Biochemist: The target is a ferredoxin from an unclassified member of the Verrucomicrobiota, perhaps only one domain of it.
Target sequence: MADKNSKQPLNVPGAWYVDTTCTMCRTCLEEAPNLLKTNDDETAVYFVKQPEGDAETAAAQRSMEVCPTLAIANDGCDSCQTRQMTQKYFLSNLLFLASF
Starting nanobody sequence: QVQLVESGGGSVQAGGSLRLSCAASGRTESIISDAWFRQAPGKERENVAVIRWIYDTIYYAESVKGRFTISRDNAKNTVYLQMNSLKPEDTAVYYCAAYVLTEYDYSGRKIDDYWGQGTQVTVSS

Folding the sequences together gives this model.
């Protein structure tokens, strides 16, 4: 899973992000071309827009699934998801969150 | 520090099957995922299948779903791509890739990628 503490710096705010394990395979750009761009030195990708609606969310989901290193995730904003989740998705309020 | 060797490529008629193998050697215990990519002449390399063995998840490109199967034999450190119902558009050089977690620092985890030499698959009609 991607590490929300190691996000690429150009990600726009929101739940979706690319972390530093991106190896620039470019496959995610093919899945979500409206949401992802390469940075200026072409060393990583980042989210230029957070997904809106079902189609963009599906594209973001595909970009996450295609990534060989799982450098893309949607847990980047704890306050952006306020609905109650099952225990397996809920993040604790400890200093660092131990993954399950 | 990981070496990958593909095998199993060749020529086959449309509708046929091939099994590609990717044998890994070296520090294989650090591999967190394996993938197959392909590149046809004049086209960009595209992701075909990924197996993320540490998370037990698999990805397939839409163009190969239902026809291709990625698997791994941990005892042999070998990843396979079973290709069934082959089509002329599957003609490409197929590459295996392995992703290795090599260090962890303030900027996050570092992953290196390793690639095989490629094996040609040619599907004739």
């Amino acid at each position: 899973m991607a590490d929300k503490n190691s996000k690429q710096p150009l990600n726009v705010p929101g739940a979706w992000y690319v972390d530093t394990t991106c190896t620039m395979c470019r496959t995610c750009l093919e899945e979500a071309p409206n949401l992802l761009k390469t940075n200026d030195d072409e060393t990583a990708v980042y989210f230029v827009k957070q997904p809106e609606g079902d189609a963009e969310t599906a594209a973001a989901q595909r970009s996450m699934e295609v990534c060989p290193t799982l450098a893309i995730a949607n847990d980047g904003c704890d306050s952006c998801q306020t609905r109650q989740m099952t225990q397996k998705y809920f993040l604790s309020n400890l200093l660092f969150l131990a993954s399950f | 520090q990981v070496q990958l060797v593909e095998s199993g490529g060749g020529s086959v008629q449309a509708g046929g099957s091939l099994r590609l193998s990717c044998a890994a050697s070296g520090r294989t215990e650090s591999i967190i995922s394996d993938a197959w990519f392909r590149q046809a002449p004049g086209k960009e390399r595209e992701n075909v299948a990924v197996i993320r063995w540490i998370y037990d998840t698999i990805y397939y490109a839409e163009s190969v779903k239902g026809r291709f199967t990625i698997s791994r034999d941990n005892a042999k450190n070998t990843v396979y791509l079973q290709m069934n119902s082959l089509k002329p558009e599957d003609t490409a050089v197929y590459y295996c890739a392995a992703y290795v977690l090599t260090e962890y620092d303030y900027s996050g985890r570092k992953i290196d990628d390793y690639w095989g030499q490629g094996t040609q698959v040619t599907v004739s009609s």
Every structure and every binding outcome we discuss is a computer prediction, not a measurement. Take Ile111Val, in CDR3. The starting design has no confidently predicted pose, so we can't say what Ile111 touches. Rank the mutant against the starting design: which is predicted to bind the target more strongly?

Structural biologist: The mutant is predicted to be the stronger binder, so Ile111Val is carried forward as the running best. Val111 now sits against the target's Thr21, Thr23 and Thr69. A slightly smaller hydrophobic side chain may suit these threonines, but without an earlier pose to compare, the contacts can't settle it.

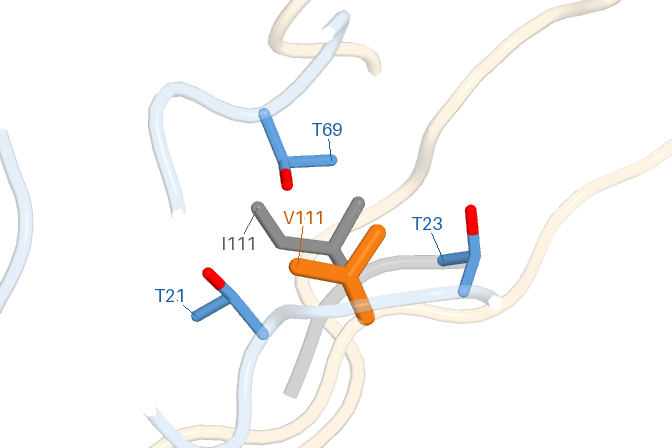
Ile111Val, with the old side chain in gray, the new one in orange and the target's Thr21, Thr23 and Thr69 in blue. In every panel, a dashed line is a polar contact in that particular model; the text follows the consensus of the predictions, so the two can differ.

Biochemist: The next mutant pairs Arg52Asn in CDR2 with Asp112Tyr in CDR3. The side chain of Arg52 hydrogen-bonds to the backbone of the target's Glu65 and Cys67 and lies against Leu70. Asp112 has no steady contact with the target. Does this pair damage predicted binding?

Structural biologist: It does; predicted binding suffers badly, and the running best stays as it was. The mutant has no reliable pose, so there are no new contacts to read. Either mutation could be responsible, and nothing here separates them.

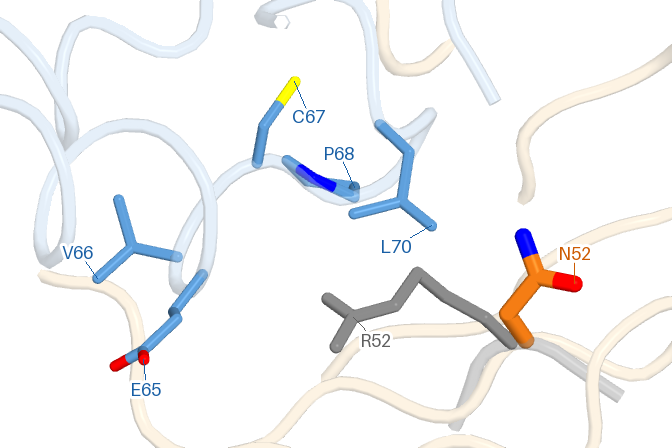
Arg52Asn laid onto the earlier design's pose, near the target's Glu65, Val66, Cys67, Pro68 and Leu70.

Biochemist: Now Arg52His alone, replacing the same arginine with its hydrogen bonds to the backbone of Glu65 and Cys67 and its packing on Leu70. Does it improve or worsen predicted binding?

Structural biologist: It worsens it, plainly, and the running best is kept. No dependable pose emerges. The likely reason is that His52 can't replace arginine's hydrogen bonds to the target's backbone.

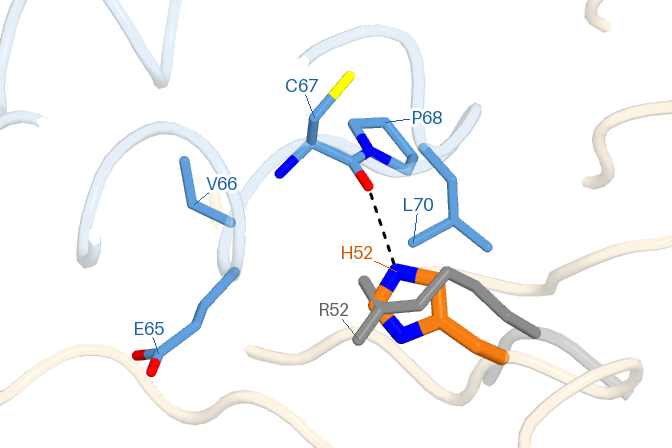
Arg52His, near the target's Glu65, Val66, Cys67, Pro68 and Leu70.

Biochemist: Val50Met is also in CDR2. Val50 rests on the target's Pro68. Which is predicted to bind more strongly, the mutant or the running best?

Structural biologist: The running best is; the mutant is predicted to be weaker and is dropped. Its pose is uncertain. Both residues are hydrophobic, so size is the likelier problem: methionine is longer and may not fit where valine does.

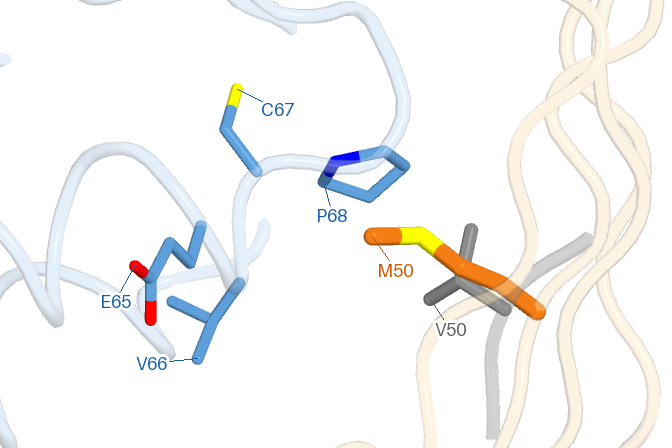
Val50Met, near the target's Glu65, Val66, Cys67 and Pro68.

Biochemist: Consider Tyr59Asn in CDR2 together with Tyr99Ile in CDR3. Tyr59 packs against the target's Glu65 and Val66, and Tyr99 against Thr23, Pro68 and Thr69. Is predicted binding damaged?

Structural biologist: Yes, severely, so neither mutation is kept. The model finds no trustworthy placement. Both mutations remove an aromatic ring that packs on the target, which probably matters, but the pair doesn't show which loss costs more.

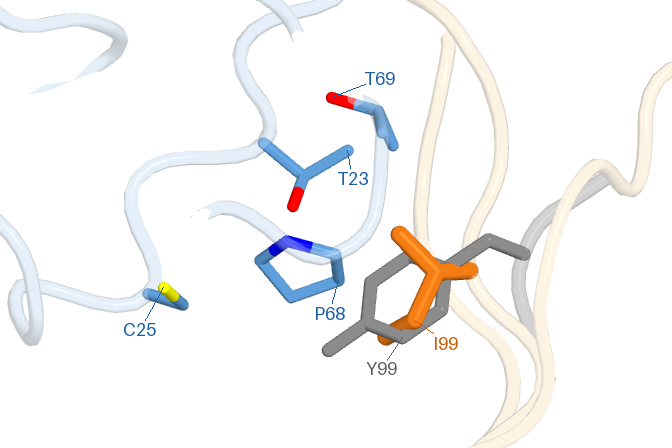
Tyr99Ile laid onto the earlier design's pose, near the target's Thr23, Cys25, Pro68 and Thr69.

Biochemist: Arg109Asn is in CDR3. The side chain of Arg109 hydrogen-bonds to the backbone of the target's Met1, forms a salt bridge with Asp19 and packs on Thr21. Its own backbone also hydrogen-bonds to Thr20. Better or worse?

Structural biologist: Neither; the prediction is neutral, and the running best stays. Asn109 keeps only the backbone hydrogen bond to Thr20. Losing the salt bridge at no predicted cost suggests that it adds little in this pose.

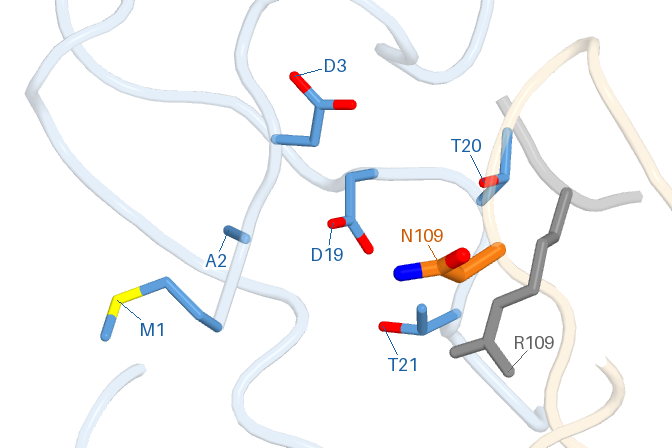
Arg109Asn, near the target's Met1, Ala2, Asp3, Asp19, Thr20 and Thr21.

Biochemist: Next, Tyr55Phe in CDR2 with Ser107Gly in CDR3. The side chain of Tyr55 hydrogen-bonds to the backbone of Met1 and packs on Met1 and Leu70. Ser107 only grazes the target's Ser6 and Thr20. How does the mutant rank against the running best?

Structural biologist: They look equivalent in the prediction, so the running best is unchanged. Phe55 is left with a slight contact to the target's Phe96, Gly107 with one to Ser6, and the binder's Asn47 loses a hydrogen bond to the backbone of Val66. The contacts don't explain why so much loss costs nothing.

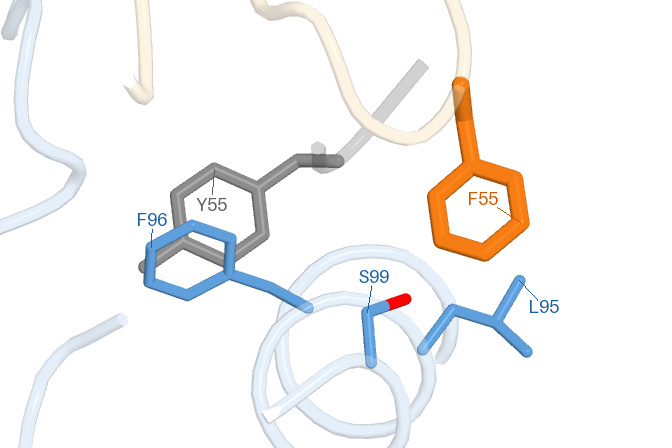
Tyr55Phe with the old binder laid onto the new pose, near the target's Leu95, Phe96 and Ser99.

Biochemist: Two more CDR3 mutations come together: Val111Leu and Asp113Glu. Val111 packs on Thr21, Thr23 and Thr69, while Asp113 makes only slight contact with Thr23. Do they damage predicted binding?

Structural biologist: They do, heavily, and neither is carried forward. There is no confident pose to inspect. Each new side chain is larger than the old one, so crowding near the threonines is a fair guess, though the two effects can't be separated.

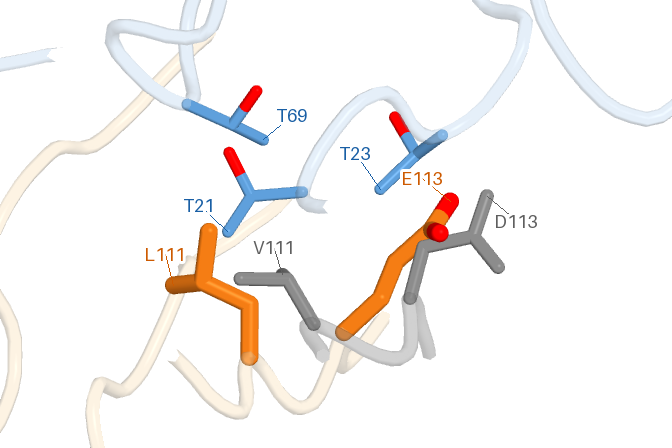
Val111Leu and Asp113Glu, near the target's Thr21, Thr23 and Thr69.

Biochemist: Arg52Asn returns, now with Tyr59His, both in CDR2. Arg52 still bonds to the backbone of Glu65 and Cys67 and packs on Leu70; Tyr59 still packs on Glu65 and Val66. Does the pair improve or worsen predicted binding?

Structural biologist: It improves it, by a large margin, and both mutations join the running best. Asn52 keeps the hydrogen bonds to the backbone of Glu65 and Cys67. His59 packs on the target's Thr27, Glu30, Glu31 and Val66 and hydrogen-bonds to both glutamates. The whole pose shifts, bringing the binder's Ile32 onto Thr69 and Leu70 and Ser33 onto Pro68. A polar His59 suits the glutamates, but the gain belongs to the pair.

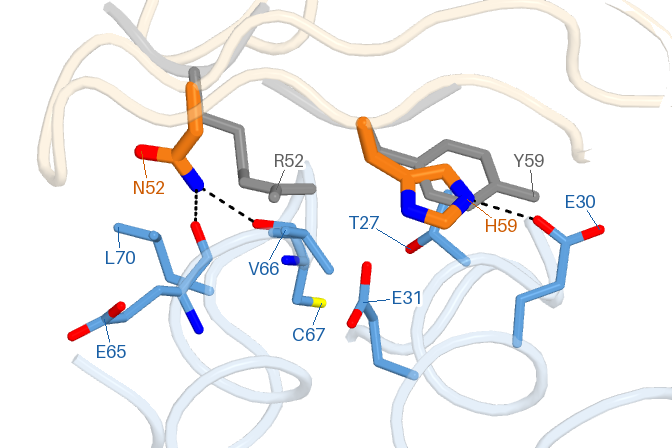
Arg52Asn and Tyr59His with the old binder laid onto the new pose, near the target's Thr27, Glu30, Glu31, Glu65, Val66, Cys67 and Leu70.

Biochemist: From that design, take Ile32Leu in CDR1 with Arg109Ile in CDR3. Ile32 packs on Thr69 and Leu70. Arg109 now hydrogen-bonds to Thr21 and to the backbone of Met1 and Thr69, keeps its salt bridge with Asp19, and packs on Met1, Ala2, Asp3 and Thr21. Which ranks higher?

Structural biologist: The running best, by far; the mutant is predicted to bind much more weakly. Leu32 and Ile109 both pack on Leu70, but Leu32 has lost Thr69 and Ile109 has lost all of arginine's polar contacts. Isoleucine has no charge to offer Asp19, a plausible cause, though Ile32Leu may contribute.

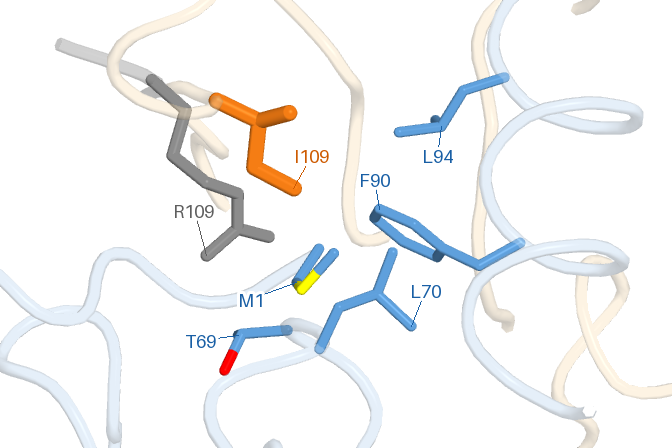
Arg109Ile with the old binder laid onto the new pose, near the target's Met1, Thr69, Leu70, Phe90 and Leu94.

Biochemist: Arg109Ile can also be paired with Asn52Phe. Asn52 supplies the hydrogen bonds to the backbone of Glu65 and Cys67, and Arg109 has the contacts just described. Does this mutant damage predicted binding?

Structural biologist: Yes, and the predicted loss is large, so the running best stands. No pose can be trusted. Neither new side chain can form hydrogen bonds, which probably hurts at both sites, but the shares are unknown.

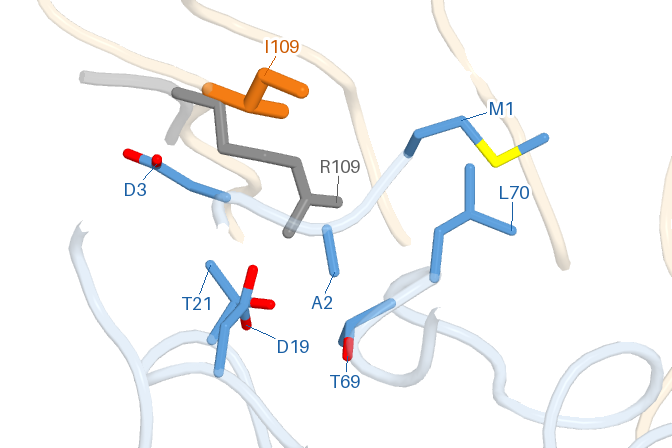
Arg109Ile laid onto the earlier design's pose, near the target's Met1, Ala2, Asp3, Asp19, Thr21, Thr69 and Leu70.

Biochemist: Ile32Pro in CDR1 comes with Tyr55Pro in CDR2. Ile32 packs on Thr69 and Leu70; Tyr55 now packs on the target's Met64, Glu65 and Leu70. Improvement or setback?

Structural biologist: A severe setback in the prediction, and both are discarded. The mutant has no clear pose. Proline restricts the backbone, so both loops may be unable to hold their shape, but the two can't be judged apart.

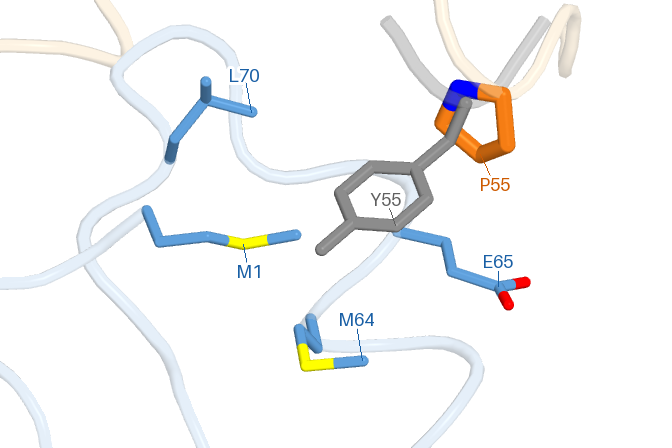
Tyr55Pro laid onto the earlier design's pose, near the target's Met1, Met64, Glu65 and Leu70.

Biochemist: Tyr55His changes that CDR2 tyrosine alone, with the same packing on Met64, Glu65 and Leu70 at stake. Which is predicted to bind more strongly?

Structural biologist: Neither; the two look about equal, and the running best is retained. His55 packs only on Glu65. Histidine is smaller and more polar, yet the lost packing seems to matter little here.

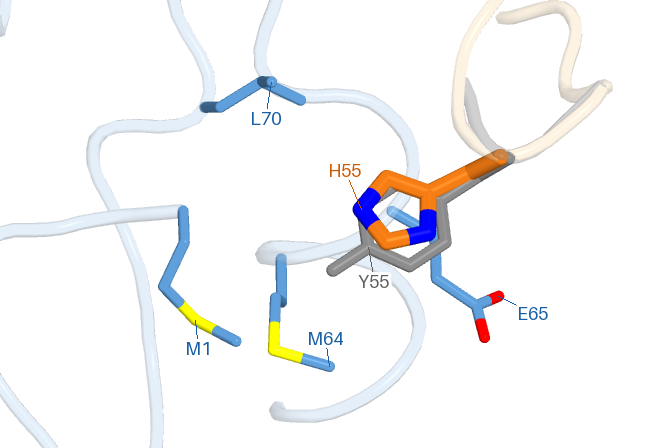
Tyr55His, near the target's Met1, Met64, Glu65 and Leu70.

Biochemist: Now Ser33His in CDR1 with Ile54Leu in CDR2. The side chain of Ser33 hydrogen-bonds to the backbone of Pro68 and packs on that residue, and Ile54 packs on Leu70. Is predicted binding harmed?

Structural biologist: It is, greatly, so the running best remains. The pose is no longer confident. Histidine is much bulkier than serine and may not fit beside Pro68, but Ile54Leu could also be involved.

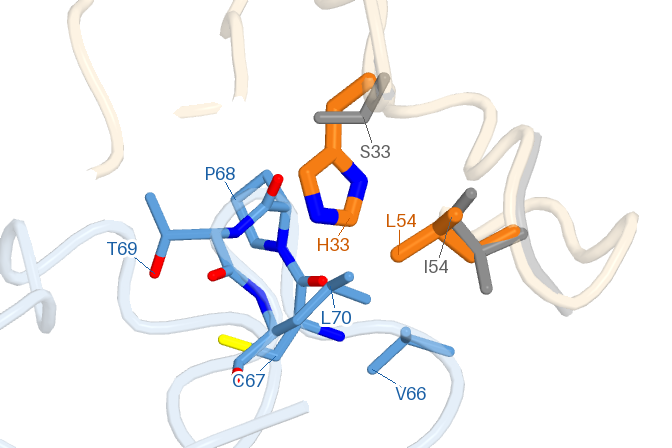
Ser33His and Ile54Leu laid onto the earlier design's pose, near the target's Val66, Cys67, Pro68, Thr69 and Leu70.

Biochemist: Back in CDR3, Arg109Lys is combined with Asp113Met. Arg109 has its salt bridge with Asp19 and its hydrogen bonds to Thr21 and the backbone of Met1 and Thr69. Asp113 has no steady contact. Does predicted binding improve or worsen?

Structural biologist: It improves, and both mutations are carried forward. Lys109 keeps the salt bridge and those hydrogen bonds and adds one to the backbone of Leu70. Met113 packs on the target's Thr23. Lysine preserves the positive charge facing Asp19 while methionine adds hydrophobic contact, though their contributions can't be divided.

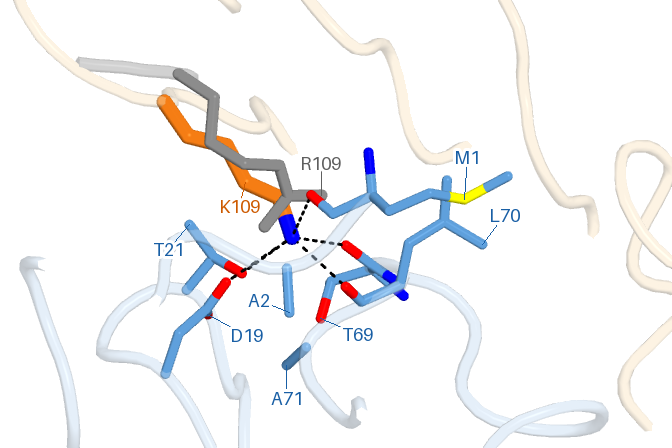
Arg109Lys, near the target's Met1, Ala2, Asp19, Thr21, Thr69, Leu70 and Ala71.

Biochemist: His59Tyr restores the original CDR2 residue in this new background. His59 packs on Thr27, Glu30, Glu31 and Val66 and hydrogen-bonds to both glutamates. How do the two rank?

Structural biologist: They are predicted to be equivalent, so His59 stays. Tyr59 keeps all the packing but loses the hydrogen bonds to Glu30 and Glu31, and the binder's Val50 loses contact with Thr27. The shared aromatic packing may be what counts most.

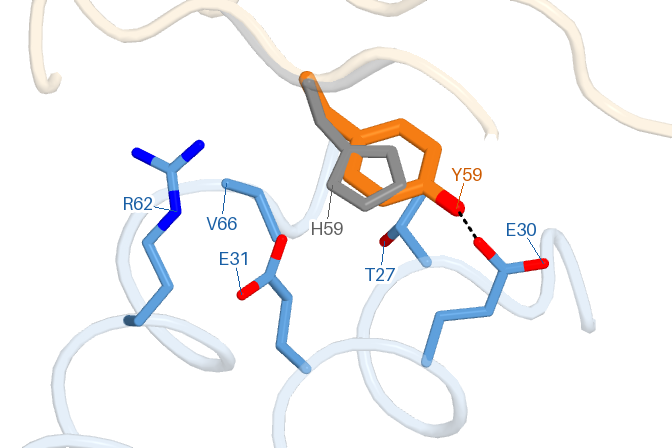
His59Tyr with the old binder laid onto the new pose, near the target's Thr27, Glu30, Glu31, Arg62 and Val66.

Biochemist: Tyr99Lys and Tyr104Phe are both in CDR3. Tyr99 packs on Pro68 and Thr69. The side chain of Tyr104 hydrogen-bonds to the backbone of Met1 and also packs on that residue. Do these mutations damage predicted binding?

Structural biologist: Yes, with a large predicted loss, and the running best is kept. No confident pose remains. Lysine lacks the aromatic surface that packs on Pro68, and phenylalanine lacks the hydroxyl needed for tyrosine's hydrogen bond; either could matter.

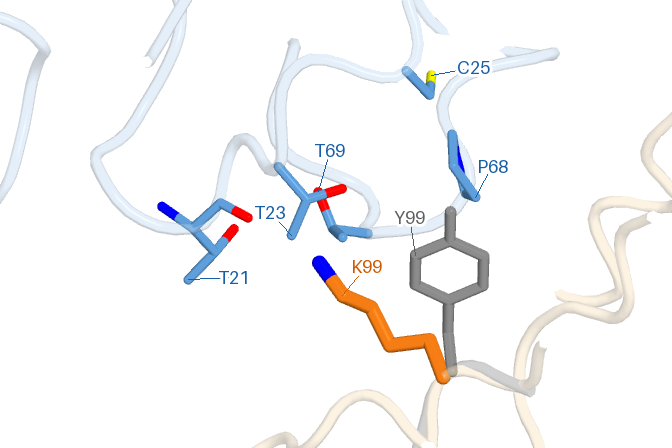
Tyr99Lys laid onto the earlier design's pose, near the target's Thr21, Thr23, Cys25, Pro68 and Thr69.

Biochemist: So which design ends up on top?

Structural biologist: The one carrying Ile111Val, Arg52Asn, Tyr59His, Arg109Lys and Asp113Met. It is predicted to bind far more strongly than the start, with a confident pose.
Final nanobody sequence: QVQLVESGGGSVQAGGSLRLSCAASGRTESIISDAWFRQAPGKERENVAVINWIYDTIHYAESVKGRFTISRDNAKNTVYLQMNSLKPEDTAVYYCAAYVLTEYDYSGKKVDMYWGQGTQVTVSS

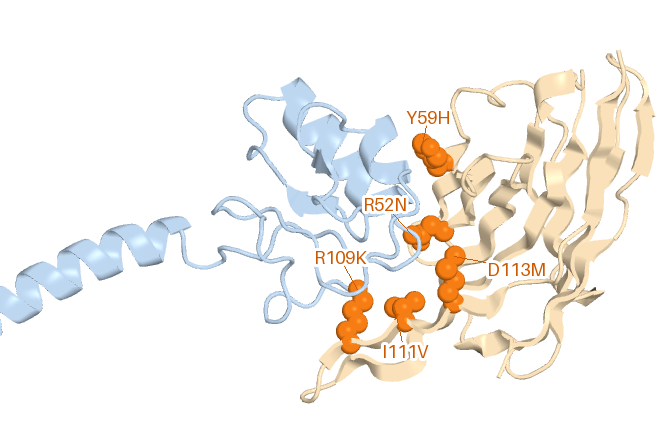
The whole final complex, with the target in pale blue, the binder in pale orange and the side chains that differ from the start as orange spheres.

Biochemist: What does this target want from a binder?

Structural biologist: The predictions favor a compact hydrophobic residue at 111, where valine beats isoleucine beside Thr21 and Thr69. They also favor valine over methionine at 50, against Pro68. At 52 they favor a side chain that hydrogen-bonds to the backbone of Glu65 and Cys67: asparagine works in the best design, while histidine weakened an earlier one. At 59, histidine and tyrosine do equally well near Glu30 and Glu31, so an aromatic ring seems enough.

Position 109 favors lysine or arginine facing Asp19. Asparagine was tolerated in an early pose, and isoleucine appears only in pairs that fail. Position 55 is forgiving: phenylalanine, alongside Ser107Gly, and histidine were both neutral, though proline fell in a failing pair.

Biochemist: And what should a designer avoid?

Structural biologist: More cautiously, because these changes were only tested in pairs, I'd avoid replacing Tyr99, which packs on Pro68 and Thr69, or Tyr104, which holds Met1. I'd also keep Ser33 small and leave Ile32 and Ile54 on Leu70. Met113 looks useful against Thr23, but its gain came together with Lys109. Overall, the predictions favor snug hydrophobic and aromatic packing around Pro68, Thr69 and Leu70, framed by polar side chains that reach the target's backbone and a positive charge for Asp19.